Scientist: The site features a tryptophan at the end of a strand, just before a glycine-containing loop. It belongs to the cyclophilin TM1367-like domain-containing protein from an Acidobacteriota bacterium.

The target is: MAQSLTHKIKLIIGGLEFQAQLNDSKTARAVWKKLPLTERGQFWGEEIYFSIPVKEPPENPLEVVDKGTLAYWPPGNAMCIFWGPTPMSHGKECRPASPVNVIGEITSDLSLLKTLTNANVTVEKVE

The starting antibody Fv is: VH: QVQLQQPGAELVKPGASVRLSCKASGYTSTYLIIYWVRQRPGQGLQSIGGIDLRSGRANFNERFKTKATLTVDKSSSIAYLQLNSLTSEDSAVYYCTRGVYGRGRNSNSYWGQGTLVTVSA VL: DIQMTQTTSSLSASLGDRVTISCRASQDLYYYLNWYQQKPDGTVKLLIYYASRLYSGVSSRFSGSGSGTDYSLTIKNLEQEDIATYFCQQALLNPFTFGGGTKLEIK

Modelled complex:
């Protein structure tokens, strides 16, 4: 409900554009206030993460997330983008290094994420 | 048993490039990310970067972005570190090491023997 | 990058002694801290991961402790084979940086 939809954003990752949205969590609202962001991301399996100027505690943290999830990883003050298995995963699950706050999801086609070789990320408000 | 094989030494001239190899064998079912670490004479360990042998995706330490390139040969499971425009400051031992991940674990459990690079006229 | 500091660059001790090697990080590591042993021949081995977990096959004479920004490696009942340089490494954020090392000598 509160975490399902409020703010549309655009992700530009490695020069490719993806539509996404942030949910209504406290962490997601804190991220929204800091947009736009441009950061050098890092790959970790089928995940990109990058430090952001947001410091939030754990908020309903999850050990496994769905493909296309946007999350926040408190130990690294990092935004995370998942599209498949990570080095921590069992099988095809998306498993962060430690529990994350889910802050949103990619709403456009995920298939181009598999082609990425550049992890530079820009996060922008759409509205 | 996981093994990382590196050549023992390389002698190169200033201004040249060298490509160091790290052959991985004895795989487990976990991800195979090969990290490179430099140790200059009498100094500590410096992370250079890492590369995923399956995807070819690399993460670099920004300090090495113009000096170093990471690549893989996926079919032979060999990771490569290429060092460009060598100077005497690049003389060091270069280790490859394998990252191991799990609950609470993010560590370099397996290390190659290191390759001694000597840059000399 | 996260800075890792080992203020003691060398340490001299006797066989049978207990020694403690300190490591400080520039930010909280949430226990993502490893310890490595580098023998004089250059061989590097993992000793401790996640601040306090003993890696498989490593002697129980080694132990790790600490939290936040301050971590320690303890070696008890020192043996000749413990002559080495010991490095901490933060395992939280790339690049996974190392401390400067502490060289242990047996007098």
């Amino acid at each position: 409900m509160a975490q399902s939809l409020t703010h549309k954003i655009k992700l530009i990752i490695g020069g490719l554009e993806f539509q996404a949205q942030l949910n209504d969590s406290k962490t997601a609202r804190a991220v929204w206030k800091k947009l736009p962001l441009t950061e050098r991301g890092q790959f970790w399996g089928e995940e990109i993460y990058f430090s952001i100027p947001v410091k939030e505690p754990p908020e309903n943290p999850l050990e496994v997330v769905d493909k296309g999830t946007l999350a926040y990883w408190p130990p690294g003050n990092a935004m995370c983008i998942f599209w498949g298995p990570t080095p921590m995963s069992h099988g095809k699950e998306c498993r962060p290094a430690s529990p994350v706050n889910v802050i949103g999801e990619i709403t456009s086609d995920l298939s181009l994420l598999k082609t990425l070789t550049n992890a530079n990320v820009t996060v922008e408000k759409v509205e | 048993q996981v093994q990382l094989q590196q050549p023992g030494a390389e002698l190169v001239k200033p201004g040249a490039s060298v490509r160091l190899s790290c052959k991985a064998s004895g795989y487990t079912s976990t991800y195979l990310i090969i990290y490179w670490v430099r140790q200059r004479p009498g100094q500590g360990l410096q992370s250079i970067g890492g590369i995923d042998l399956r995807s070819g995706r690399a993460n670099f330490n920004e300090r090495f972005k113009t000096k170093a390139t990471l690549t893989v040969d996926k079919s032979s499971s060999i990771a490569y570190l290429q060092l460009n425009s060598l100077t005497s400051e690049d003389s060091a031992v270069y280790y490859c090491t394998r990252g191991v991940y799990g609950r609470g674990r993010n560590s370099n459990s397996y290390w190659g023997q290191g390759t001694l690079v000597t840059v000399s006229a | 990058d996260i800075q890792m500091t080992q203020t003691t660059s060398s340490l001299s001790a006797s066989l049978g002694d207990r020694v403690t090697i300190s490591c400080r990080a520039s930010q909280d590591l949430y226990y993502y801290l490893n310890w490595y042993q580098q023998k004089p021949d250059g061989t590097v081995k993992l000793l401790i991961y996640y601040a306090s977990r003993l890696y498989s096959g490593v002697s129980s004479r080694f132990s790790g402790s600490g939290s936040g920004t301050d971590y320690s490696l303890t070696i008890k009942n020192l043996e000749q084979e413990d002559i080495a340089t010991y490095f901490c490494q933060q395992a939280l954020l790339n690049p996974f940086t190392f401390g400067g090392g502490t060289k242990l000598e047996i007098k």

How does it sit?

Colleague: Nobody has measured binding; these structures and outcomes come from a predictive model. Numbering is sequential along each chain, with H: for heavy, L: for light and no prefix for the target. That tryptophan, Trp44, meets H:Tyr101. Nearby, H:Asn59 hydrogen-bonds to the Phe43 backbone, while L:Leu92 rests against Trp73 and Pro75.

Scientist: Before I order H:N59Q with L:L93K, does the pair hurt binding?

Colleague: Yes, predicted binding suffers badly. H:Asn59, in CDR-H2, lay against Gln42 while bonding to Phe43; L:Leu93, in CDR-L3, grazed Tyr49 and Trp73. The variant cannot be placed reliably, and neither replacement can be blamed alone.

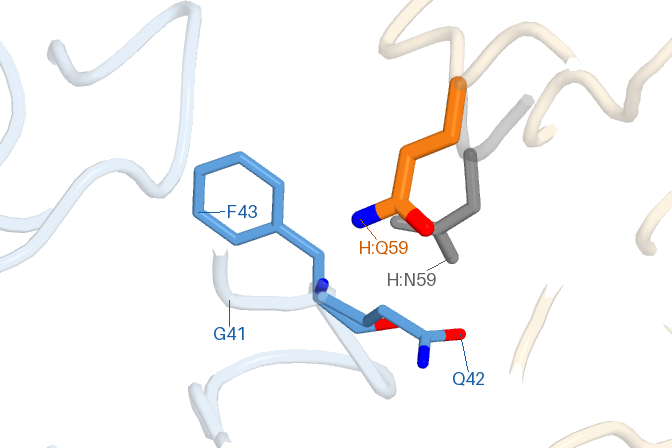
H:N59Q near Gln42 and Phe43, with the old side chain gray, the new one orange and target residues blue. Only one of the repeated predictions is pictured each time, with dashes for its possible hydrogen bonds; the text follows the consensus of the predictions, so the two can differ.

Scientist: Would H:Y31W with H:N59Q be a gain or a loss?

Colleague: A predicted loss. H:Tyr31, in CDR-H1, covered Gly45, Thr86 and Pro87 and hydrogen-bonded to the Pro85 backbone. Tryptophan is bulkier and lacks the hydroxyl, but with both positions changed and the pose uncertain, the cause stays open.

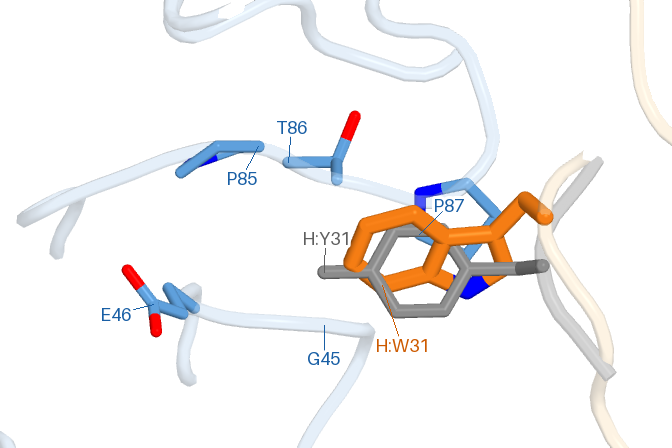
H:Y31W beside Gly45, Pro85, Thr86 and Pro87.

Scientist: Is the variant with L:Y30H and L:Y32F a poorer binder than the running best?

Colleague: No, it is predicted to bind better, and becomes the running best. In CDR-L1, L:His30 keeps tyrosine's contact with Pro75. L:Tyr32 only skimmed Ala97 and Ser98, whereas L:Phe32 settles against Trp73 and Pro75, a nonpolar surface that plausibly suits it. H:Arg105 also gains a salt bridge to Glu47 and a backbone hydrogen bond with Trp44, though L:Asn94 loses its bond to Tyr49. The replacements share the credit.

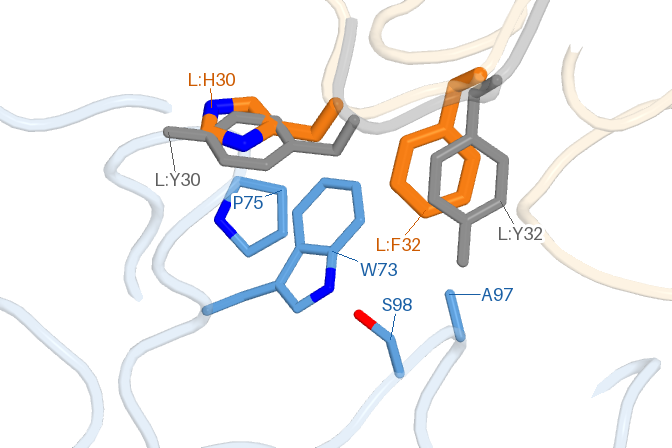
L:Y32F and L:Y30H near Trp73, Pro75, Ala97 and Ser98.

Scientist: Does H:N59I with H:Y101S hurt binding?

Colleague: Yes, modelled binding suffers. Isoleucine cannot make asparagine's side-chain hydrogen bond to Phe43, and serine in CDR-H3 gives up tyrosine's contact with Pro87. H:Arg103 also takes over Trp44 and Glu47 from H:Arg105. Any of these might contribute.

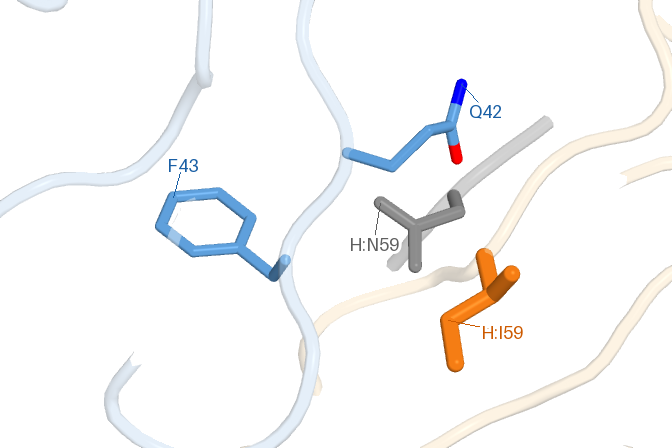
H:N59I beside Gln42 and Phe43.

Scientist: Would L:N94Q be a gain or a loss?

Colleague: Neither, by the prediction. This CDR-L3 position keeps its contact with Gln42 and adds hydrogen bonds to it and to the Phe43 backbone. Those bring no evident benefit, so asparagine stays.

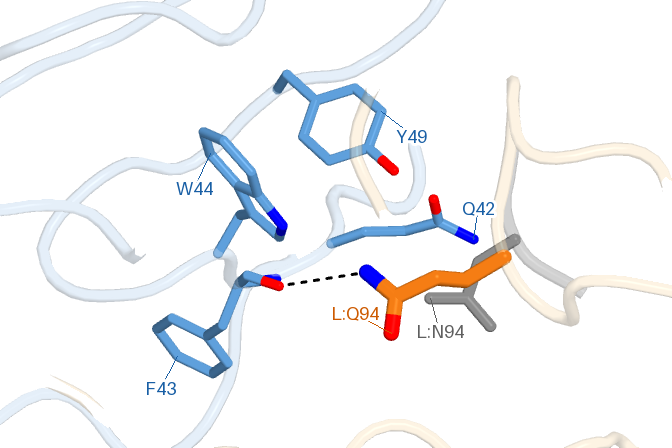
L:N94Q near Gln42, Phe43 and Tyr49.

Scientist: Is the H:D52Q variant a poorer binder than the running best?

Colleague: Yes, it is predicted to be poorer. In CDR-H2, aspartate hardly reached Gly45, while glutamine hydrogen-bonds to its backbone. But H:Tyr101 gives way to H:Val100 at Pro87, and L:Leu93 leaves Tyr49. The longer side chain may buy its bond by shifting the neighbors.

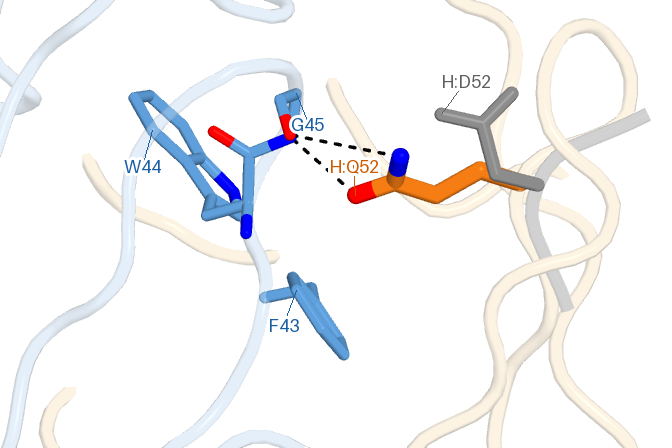
H:D52Q near Phe43, Trp44 and Gly45.

Scientist: Before H:N59K goes on the order sheet, does it hurt binding?

Colleague: Yes, severely in the model, with no dependable placement. This replacement stands alone, and every variant lacking H:Asn59 has fared worse. I infer that its short amide fits the Phe43 backbone particularly well.

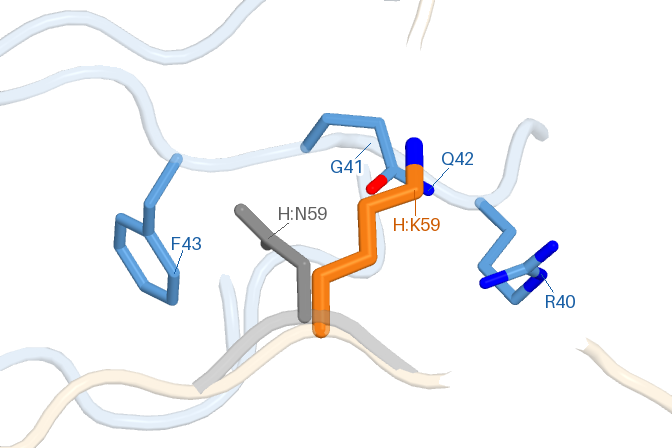
H:N59K near Arg40, Gln42 and Phe43, with the variant laid onto the earlier design's pose.

Scientist: Would H:D52I with H:G102Y be a gain or a loss?

Colleague: A large predicted loss. The original residues only brushed Gly45 and Met88, respectively. Added bulk could crowd the site or reshape CDR-H3, but the pose is too uncertain to tell.

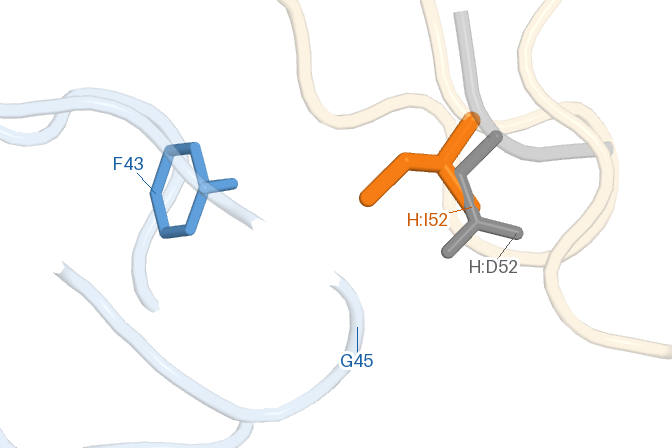
H:D52I near Phe43 and Gly45.

Scientist: Is the L:L93F variant a poorer binder than the running best?

Colleague: No, it is predicted to bind far better, and becomes the running best. Leucine leaned on Tyr49; phenylalanine spreads across Gln42, Tyr49, Ser51 and Gly76. The backbones of L:Leu92 and L:Asn94 gain hydrogen bonds to Tyr49 and Gln42, respectively. The broad ring seems to fill space and seat the whole loop.

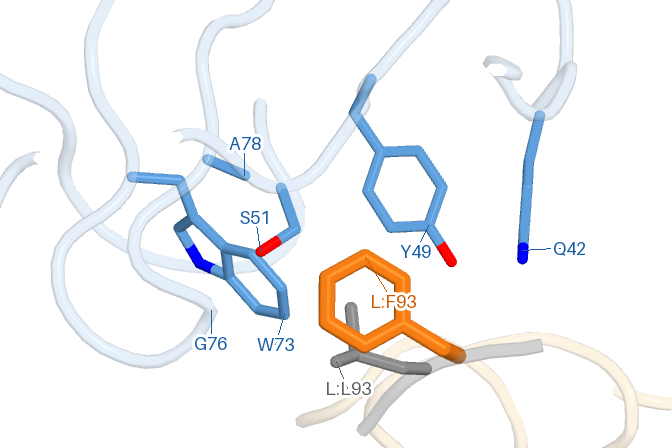
L:L93F among Gln42, Tyr49, Ser51 and Gly76.

Scientist: Does H:Y31L hurt binding?

Colleague: No, it is essentially neutral in the model. Leucine loses the Pro85 hydrogen bond and only skims Pro85 and Thr86, while H:Arg57 gains a bond to the Leu113 backbone. Tyrosine stays, though it appears replaceable.

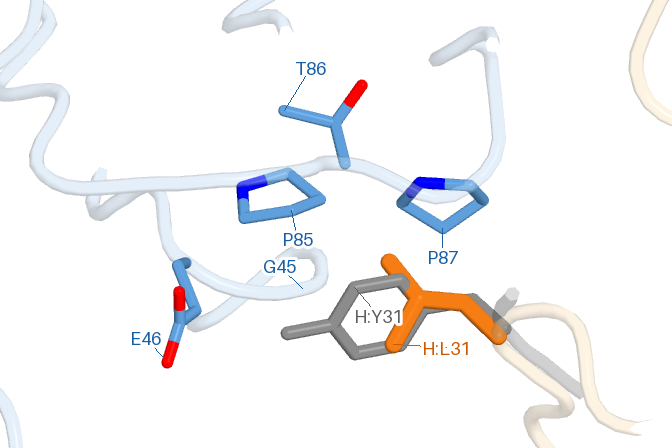
H:Y31L beside Pro85, Thr86 and Pro87.

Scientist: Would H:V100R be a gain or a loss?

Colleague: A predicted loss. Neither residue holds a lasting target contact from this CDR-H3 position, so the contacts don't explain it.

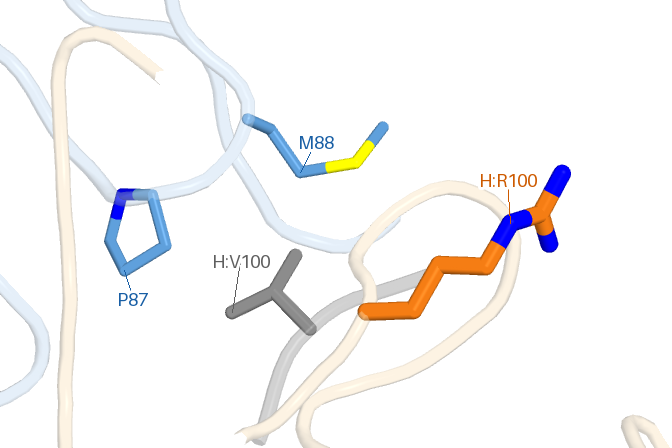
H:V100R near Pro87 and Met88.

Scientist: Is the H:Y31G variant a poorer binder than the running best?

Colleague: Yes, far poorer in the prediction. Tyrosine's contacts shrink to a faint touch on Pro87. H:Arg57 again bonds to Leu113, but H:Lys65 comes close to the like-charged Arg40. Since leucine is tolerated, side-chain bulk or a less flexible backbone probably matters more than the hydroxyl.

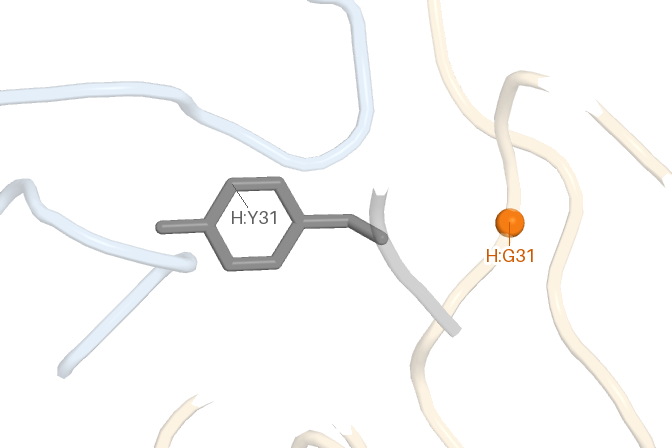
H:Y31G, with the old binder laid onto the new pose and no target residue close enough to draw.

Scientist: Before I order H:R57N with L:F93L, does the pair hurt binding?

Colleague: Yes, predicted binding suffers greatly. In CDR-H2, asparagine retains arginine's contact with Phe43, but leucine only grazes the patch the ring covered. L:Leu92 loses its bond to Tyr49, and H:Arg105 its bonds to Trp44 and Glu47. Undoing L:L93F likely contributes; the share of H:R57N is unknown.

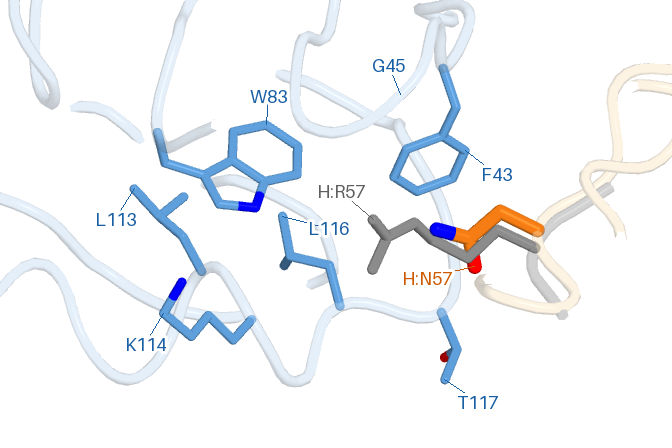
H:R57N near Phe43, Leu113, Lys114 and Leu116.

Scientist: Would L:L92Y be a gain or a loss?

Colleague: A large predicted loss, without a trustworthy pose. Leucine nestled against Trp73 and Pro75 while its backbone bonded to Tyr49. Tyrosine may be too large for that spot.

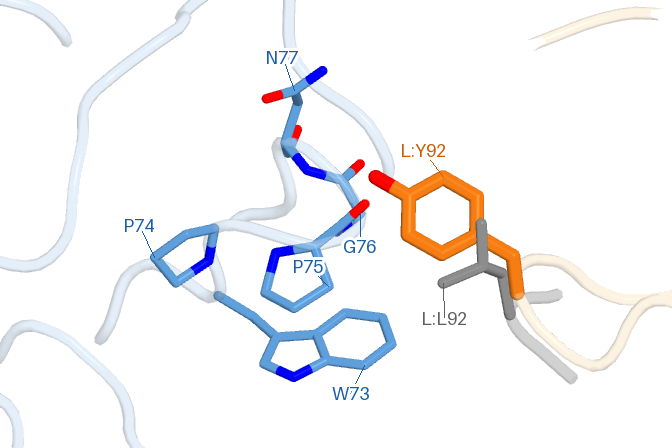
L:L92Y near Trp73, Pro75 and Gly76, with the variant laid onto the earlier design's pose.

Scientist: Which design comes out best overall?

Colleague: The one carrying L:Y30H, L:Y32F and L:L93F, predicted to bind far better than the start, with a confidently modelled interface.

Its sequence is: VH: QVQLQQPGAELVKPGASVRLSCKASGYTSTYLIIYWVRQRPGQGLQSIGGIDLRSGRANFNERFKTKATLTVDKSSSIAYLQLNSLTSEDSAVYYCTRGVYGRGRNSNSYWGQGTLVTVSA VL: DIQMTQTTSSLSASLGDRVTISCRASQDLHYFLNWYQQKPDGTVKLLIYYASRLYSGVSSRFSGSGSGTDYSLTIKNLEQEDIATYFCQQALFNPFTFGGGTKLEIK

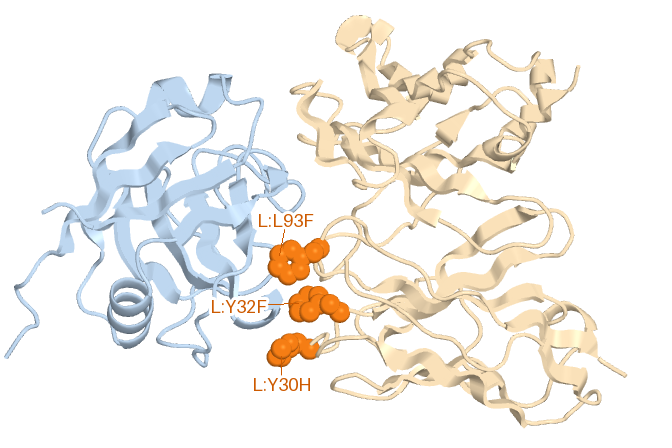
The final complex, with the target pale blue, the binder pale orange and side chains differing from the start as orange spheres.

Scientist: What does this target want from a binder?

Colleague: The predictions favor an aromatic ring at L:93 over Tyr49 and its neighbors, with leucine at L:92 and the L:His30 and L:Phe32 pair around Trp73 and Pro75. They favor asparagine at H:59 for the Phe43 backbone, and a substantial side chain such as tyrosine or leucine at H:31. The best model also pairs H:Arg105 with Trp44 and Glu47, and H:Glu62 with Arg40, though neither position is varied.

They disfavor lysine at H:59, glycine at H:31, glutamine at H:52, arginine at H:100 and tyrosine at L:92. Extra hydrogen bonds alone don't ensure a predicted gain; the clearest single improvement comes from a ring that fits the surface beneath it.